User: The target is phosphoribosylglycinamide formyltransferase 1 from Phycisphaerae.

Target sequence: MTTLAVLFSGGGRTVLNLLNKIEDGELNAKIVLAIASKKSISGIDVLADRGLDVAIARQDVDTQEDADNKISAWLNEAKPDLILLCGYLSLLPIEPWMQGKVLNIHPALLPDFGGKGMYGMRVHEAVIAHQKATSGCTVHIVDEEYDHGPTIVQETCEVSSEETPQSLADKVFALECVAYPNAIRMVMQN

Starting nanobody, numbered sequentially: QVQLVESGGGLVRPGGSLRLSCAASGSTIILYTMGWYRQAPGKQRELVARIDFNGNTDYADSVKGRFTISRDNAKNAVYLQMNSLKPEDTAVYYCNANSIINKDEEYWGQGTQVTVSS

Model: All structures and binding effects here are computed rather than measured, so they may be mistaken.

User: What does S27→H/T28→K/I101→Y do to the nanobody?

Model: The variant ranks lower than the starting design. In that parent, S27 and T28 in CDR1 respectively hydrogen-bond to and touch the target's E77, while I101 in CDR3 lies against target V32 and A78. The variant has no reliable placement, so its contacts cannot single out a cause.

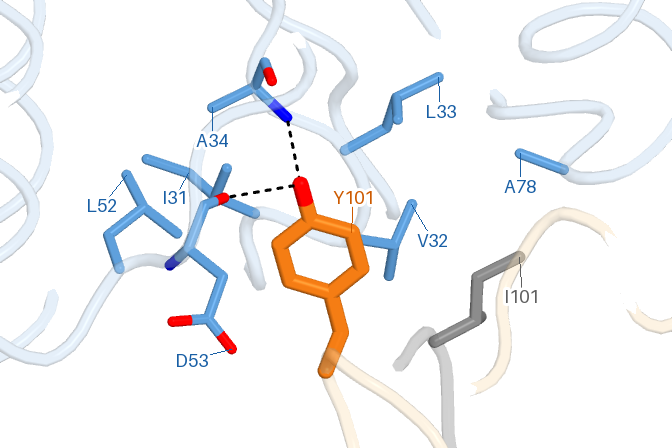
I101→Y near target V32, D53 and A78, with the old side chain gray, the new one orange and target residues blue. Each close-up shows one of several predicted models, with close polar atoms joined by dashes; the discussion ignores those that don't recur across predictions.

User: And L31→K/N54→S/I100→Y?

Model: It ranks far lower. The parent's L31 sits against target W74, E77 and A78, N54 hydrogen-bonds to the target's backbone, and I100 touches target D53. Putting a charge beside W74 or shortening N54 could each be costly, but the new arrangement is unresolved.

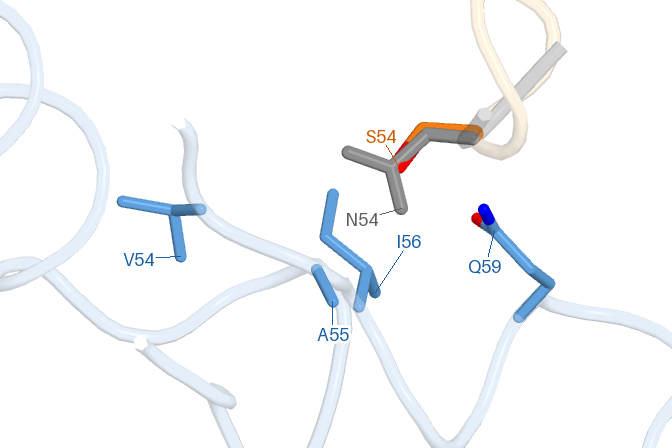
N54→S near target V54, I56 and Q59, laid onto the parent's pose.

User: What about I30→P alone?

Model: This ranks far worse, with no dependable docking. I30 rests against A73, W74 and E77 on a target helix. Proline restricts the backbone and lacks an amide hydrogen, which may distort CDR1 there.

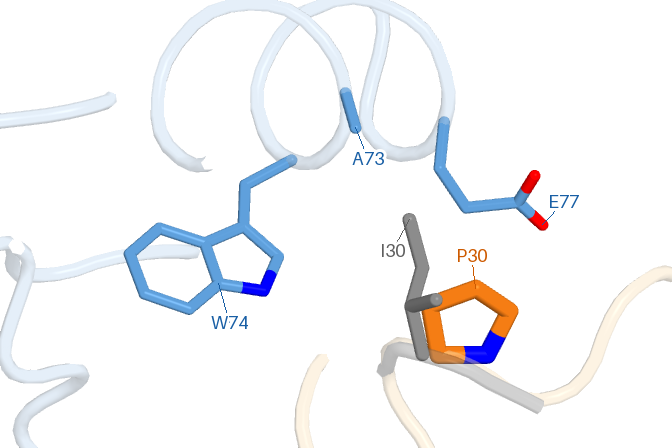
I30→P beside target A73, W74 and E77.

User: How does I30→W/L31→G/F53→Y fare?

Model: Far lower than the parent. Glycine removes the leucine side chain from target W74, tryptophan adds bulk beside the helix, and tyrosine adds a hydroxyl where the binder's F53 meets target D53, V54 and A55. Without a trustworthy model, these effects cannot be separated.

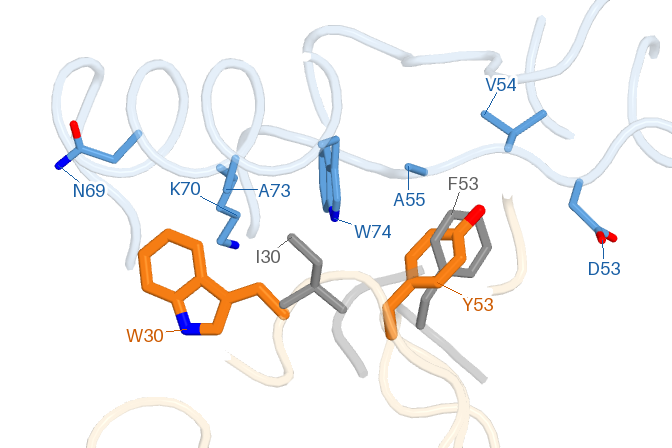
I30→W and F53→Y near target A55, A73 and W74.

User: Next is T28→H/N54→W/I101→E.

Model: The ranking falls sharply. The parent's N54, in CDR2, hydrogen-bonds to the backbone of target V54 and I56, which tryptophan is unlikely to reproduce. Glutamate also brings charge to the nonpolar V32 and A78 patch. Both explanations are tentative, as the placement is uncertain.

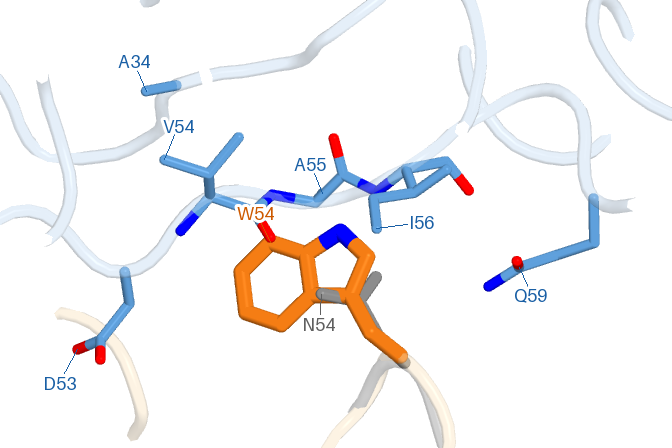
N54→W near target V54, A55 and I56, laid onto the parent's pose.

User: And S27→A/T28→I/N54→F?

Model: This variant ranks much worse and yields no credible complex. All three side chains become nonpolar, so they cannot supply the hydrogen bonds that S27 makes to target E77 and N54 makes to the target's backbone.

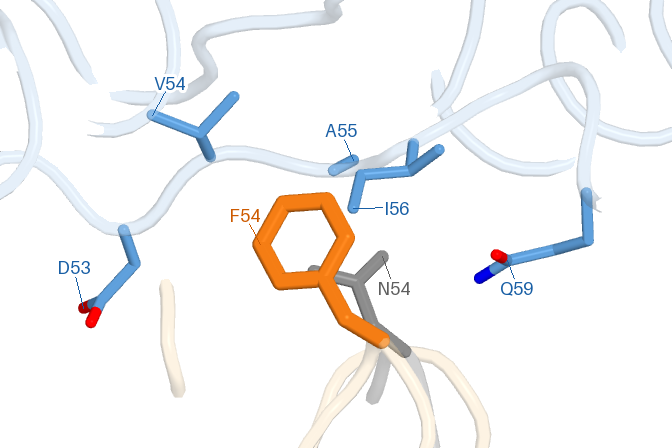
N54→F near target V54, I56 and Q59, laid onto the parent's pose.

User: What happens with just N54→S?

Model: It ranks far lower, and the docking becomes unreliable. Asparagine's amide can both donate and accept hydrogen bonds, suiting the backbone of target V54 and I56. Serine is polar too, but probably too short to do the same job.

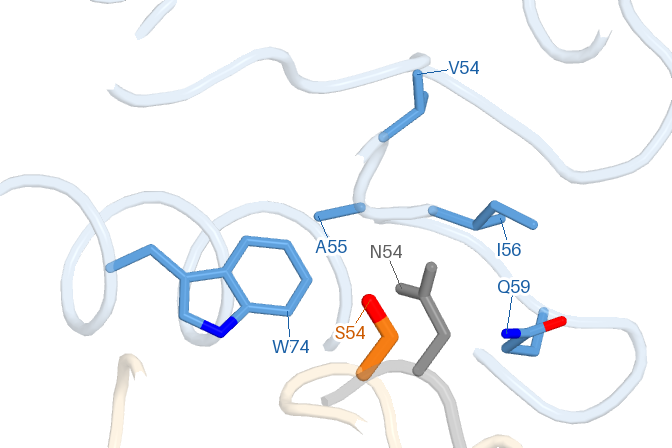
N54→S beside target V54, A55, I56 and Q59.

User: How about I30→Y/L31→M/I100→K?

Model: The result ranks far below the parent. Two branched side chains on the target's W74 helix give way to a ring and a flexible chain. Lysine might pair with target D53, but no convincing pose supports that.

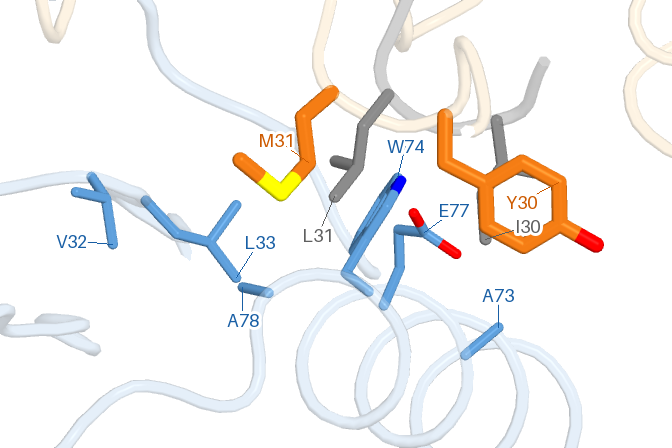
L31→M and I30→Y near target W74, E77 and A78.

User: And F53→I/N54→Q/I101→M?

Model: That ranks worse. Glutamine keeps the amide but extends it, perhaps overshooting the target backbone that N54 reaches. The nonpolar contacts of F53 and I101 may change too, and the uncertain placement leaves the cause open.

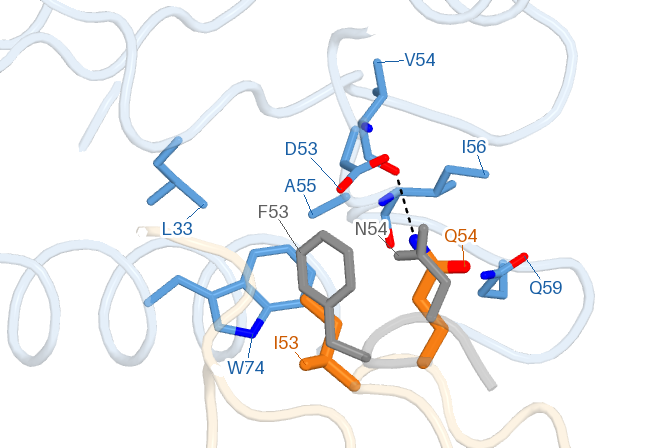
N54→Q and F53→I near target V54, A55 and I56.

User: What does I30→Y/L31→W/F53→M give?

Model: A far lower ranking, with no settled binding mode. Neighboring large rings may crowd the target helix that I30 and L31 lie against, while methionine removes the ring beside target A55.

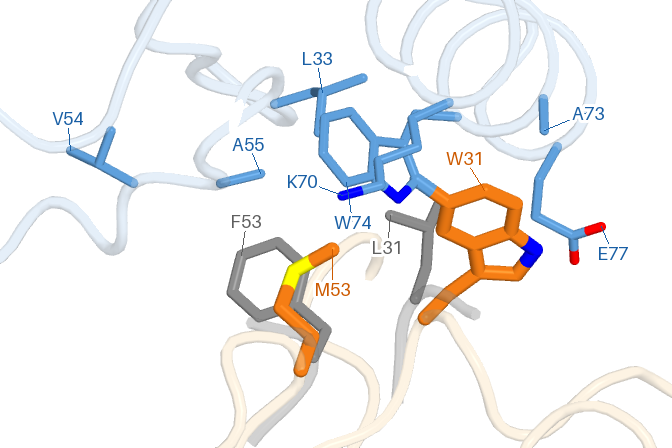
L31→W and F53→M near target L33, A55 and W74.

User: What about L31→H by itself?

Model: It ranks much lower. Leucine offers a branched, nonpolar surface to target W74, A78 and the stem of E77. A flat, polar histidine probably fits that surface poorly, though its position cannot be modelled reliably.

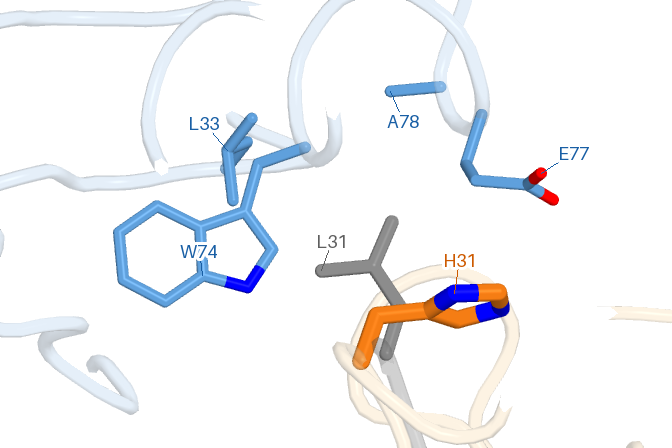
L31→H beside target L33, W74, E77 and A78.

User: And S27→H/F53→I/I101→Y?

Model: This ranks far higher and becomes the parent. H27 keeps serine's hydrogen bond to target E77 and also leans against that residue. I53 touches only A55, giving up target D53 and V54. Y101 retains the V32 and A78 contacts while reaching and hydrogen-bonding to E77. This variant alone cannot apportion the credit.

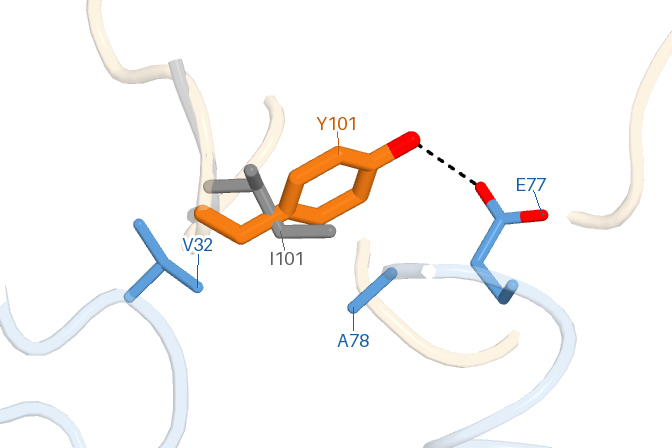
I101→Y beside target V32, E77 and A78.

User: What does the reversal Y101→I do?

Model: It ranks better and is carried forward. I101 still meets target V32 and A78 but loses tyrosine's interactions with E77, so the contacts do not explain the improvement. It does show that S27→H and F53→I together beat the start without tyrosine.

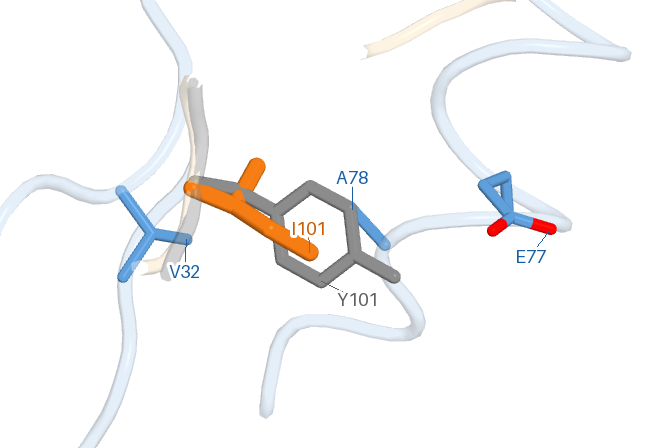
Y101→I beside target V32, E77 and A78.

User: How does T28→K compare?

Model: It ranks below the parent. K28 still touches target E77 and gains a backbone hydrogen bond to it, but forms no salt bridge. The binder's I30 gains a backbone bond to target W74, while H27 stops resting against E77. Compact threonine may position the loop better.

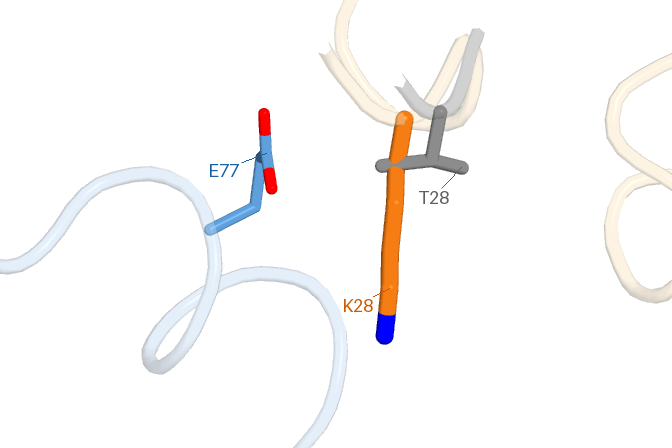
T28→K beside target E77.

User: And I30→G/I100→V/I101→Y?

Model: The variant ranks higher and is the new parent. G30 trades side-chain contact for backbone hydrogen bonds to target W74 and E77. T28 and the backbone of L31 gain hydrogen bonds to E77, suggesting that CDR1 settles closer to the helix.

V100 still touches target D53. Y101 now lies along target V32, L33, L52 and D53, hydrogen-bonding to the backbone of A34 and D53, quite unlike its earlier position near E77. The gain comes despite losing H27's hydrogen bond to E77 and the binder K103's salt bridge to D53, and no single substitution can claim it.

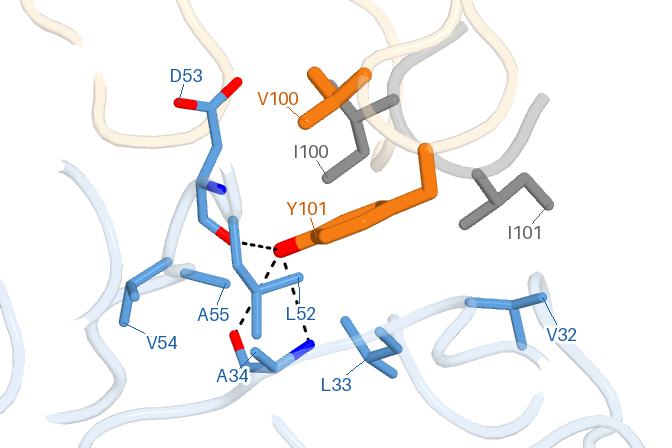
I101→Y and I100→V near target V32, A34, L52 and D53.

User: What about G30→K/V100→R/Y101→F?

Model: It ranks far worse, and no pose is trustworthy. Lysine adds a long side chain where G30's backbone meets the target helix, arginine enlarges the residue at target D53, and phenylalanine lacks the hydroxyl that likely bonds Y101 to the target's backbone. Any of these could matter.

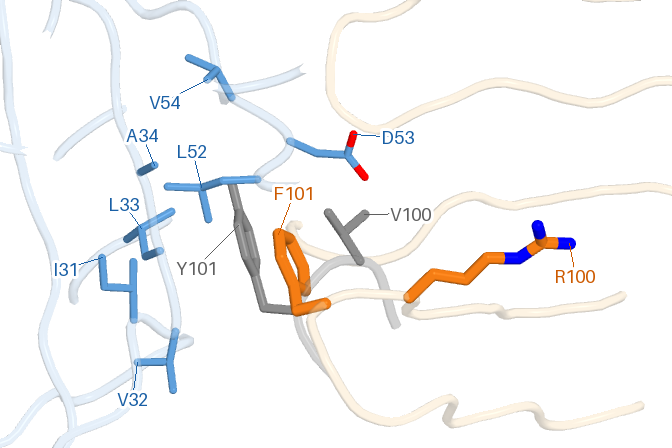
Y101→F and V100→R near target V32, A34 and D53, laid onto the parent's pose.

User: And T28→N?

Model: That ranks lower, so threonine stays. N28 touches target E77 but loses the hydrogen bond. Threonine's short, branched side chain probably holds its polar group at a more suitable distance.

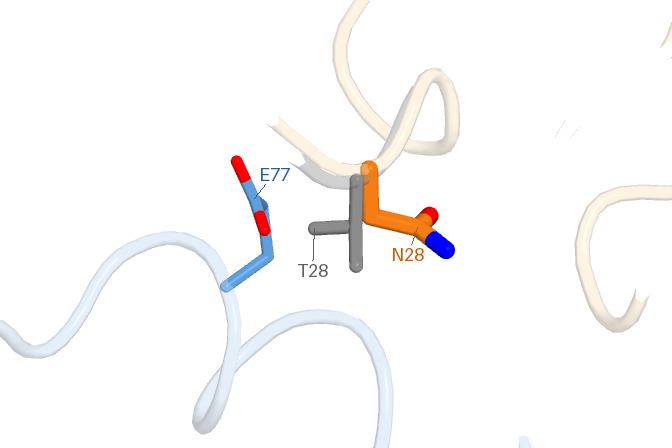
T28→N beside target E77.

User: Which design is best overall, and what does this target want?

Model: The best carries S27→H/I30→G/F53→I/I100→V/I101→Y. It ranks far above the start, with a confidently predicted interface.

Final sequence: QVQLVESGGGLVRPGGSLRLSCAASGHTIGLYTMGWYRQAPGKQRELVARIDINGNTDYADSVKGRFTISRDNAKNAVYLQMNSLKPEDTAVYYCNANSVYNKDEEYWGQGTQVTVSS

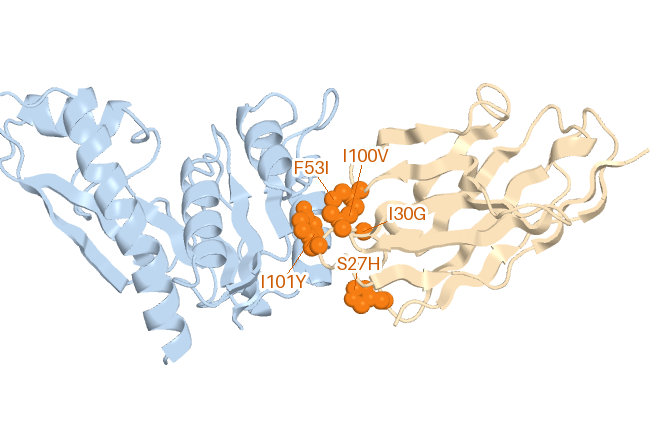
The whole final complex, with the target pale blue, the binder pale orange and side chains that differ from the start as orange spheres.

The predictions favor a CDR1 that fits closely against the target's W74 and E77: histidine at 27, compact threonine at 28, glycine at 30 with backbone hydrogen bonds, and nonpolar leucine at 31. In CDR2, they favor isoleucine at 53 against target A55 and asparagine at 54 bonding to the backbone of target V54 and I56. In CDR3, they favor valine at 100 beside target D53 and tyrosine at 101, provided it reaches the backbone of target A34 and D53. Support for the choices at 27, 30, 53, 100 and 101 comes from combined substitutions.

The predictions argue most directly against proline at 30, histidine at 31, serine at 54, and lysine or asparagine at 28. Every variant that replaces L31 or N54, or puts a large side chain at 30, ranks lower, as does every one adding lysine or arginine near the target's acidic E77 or D53.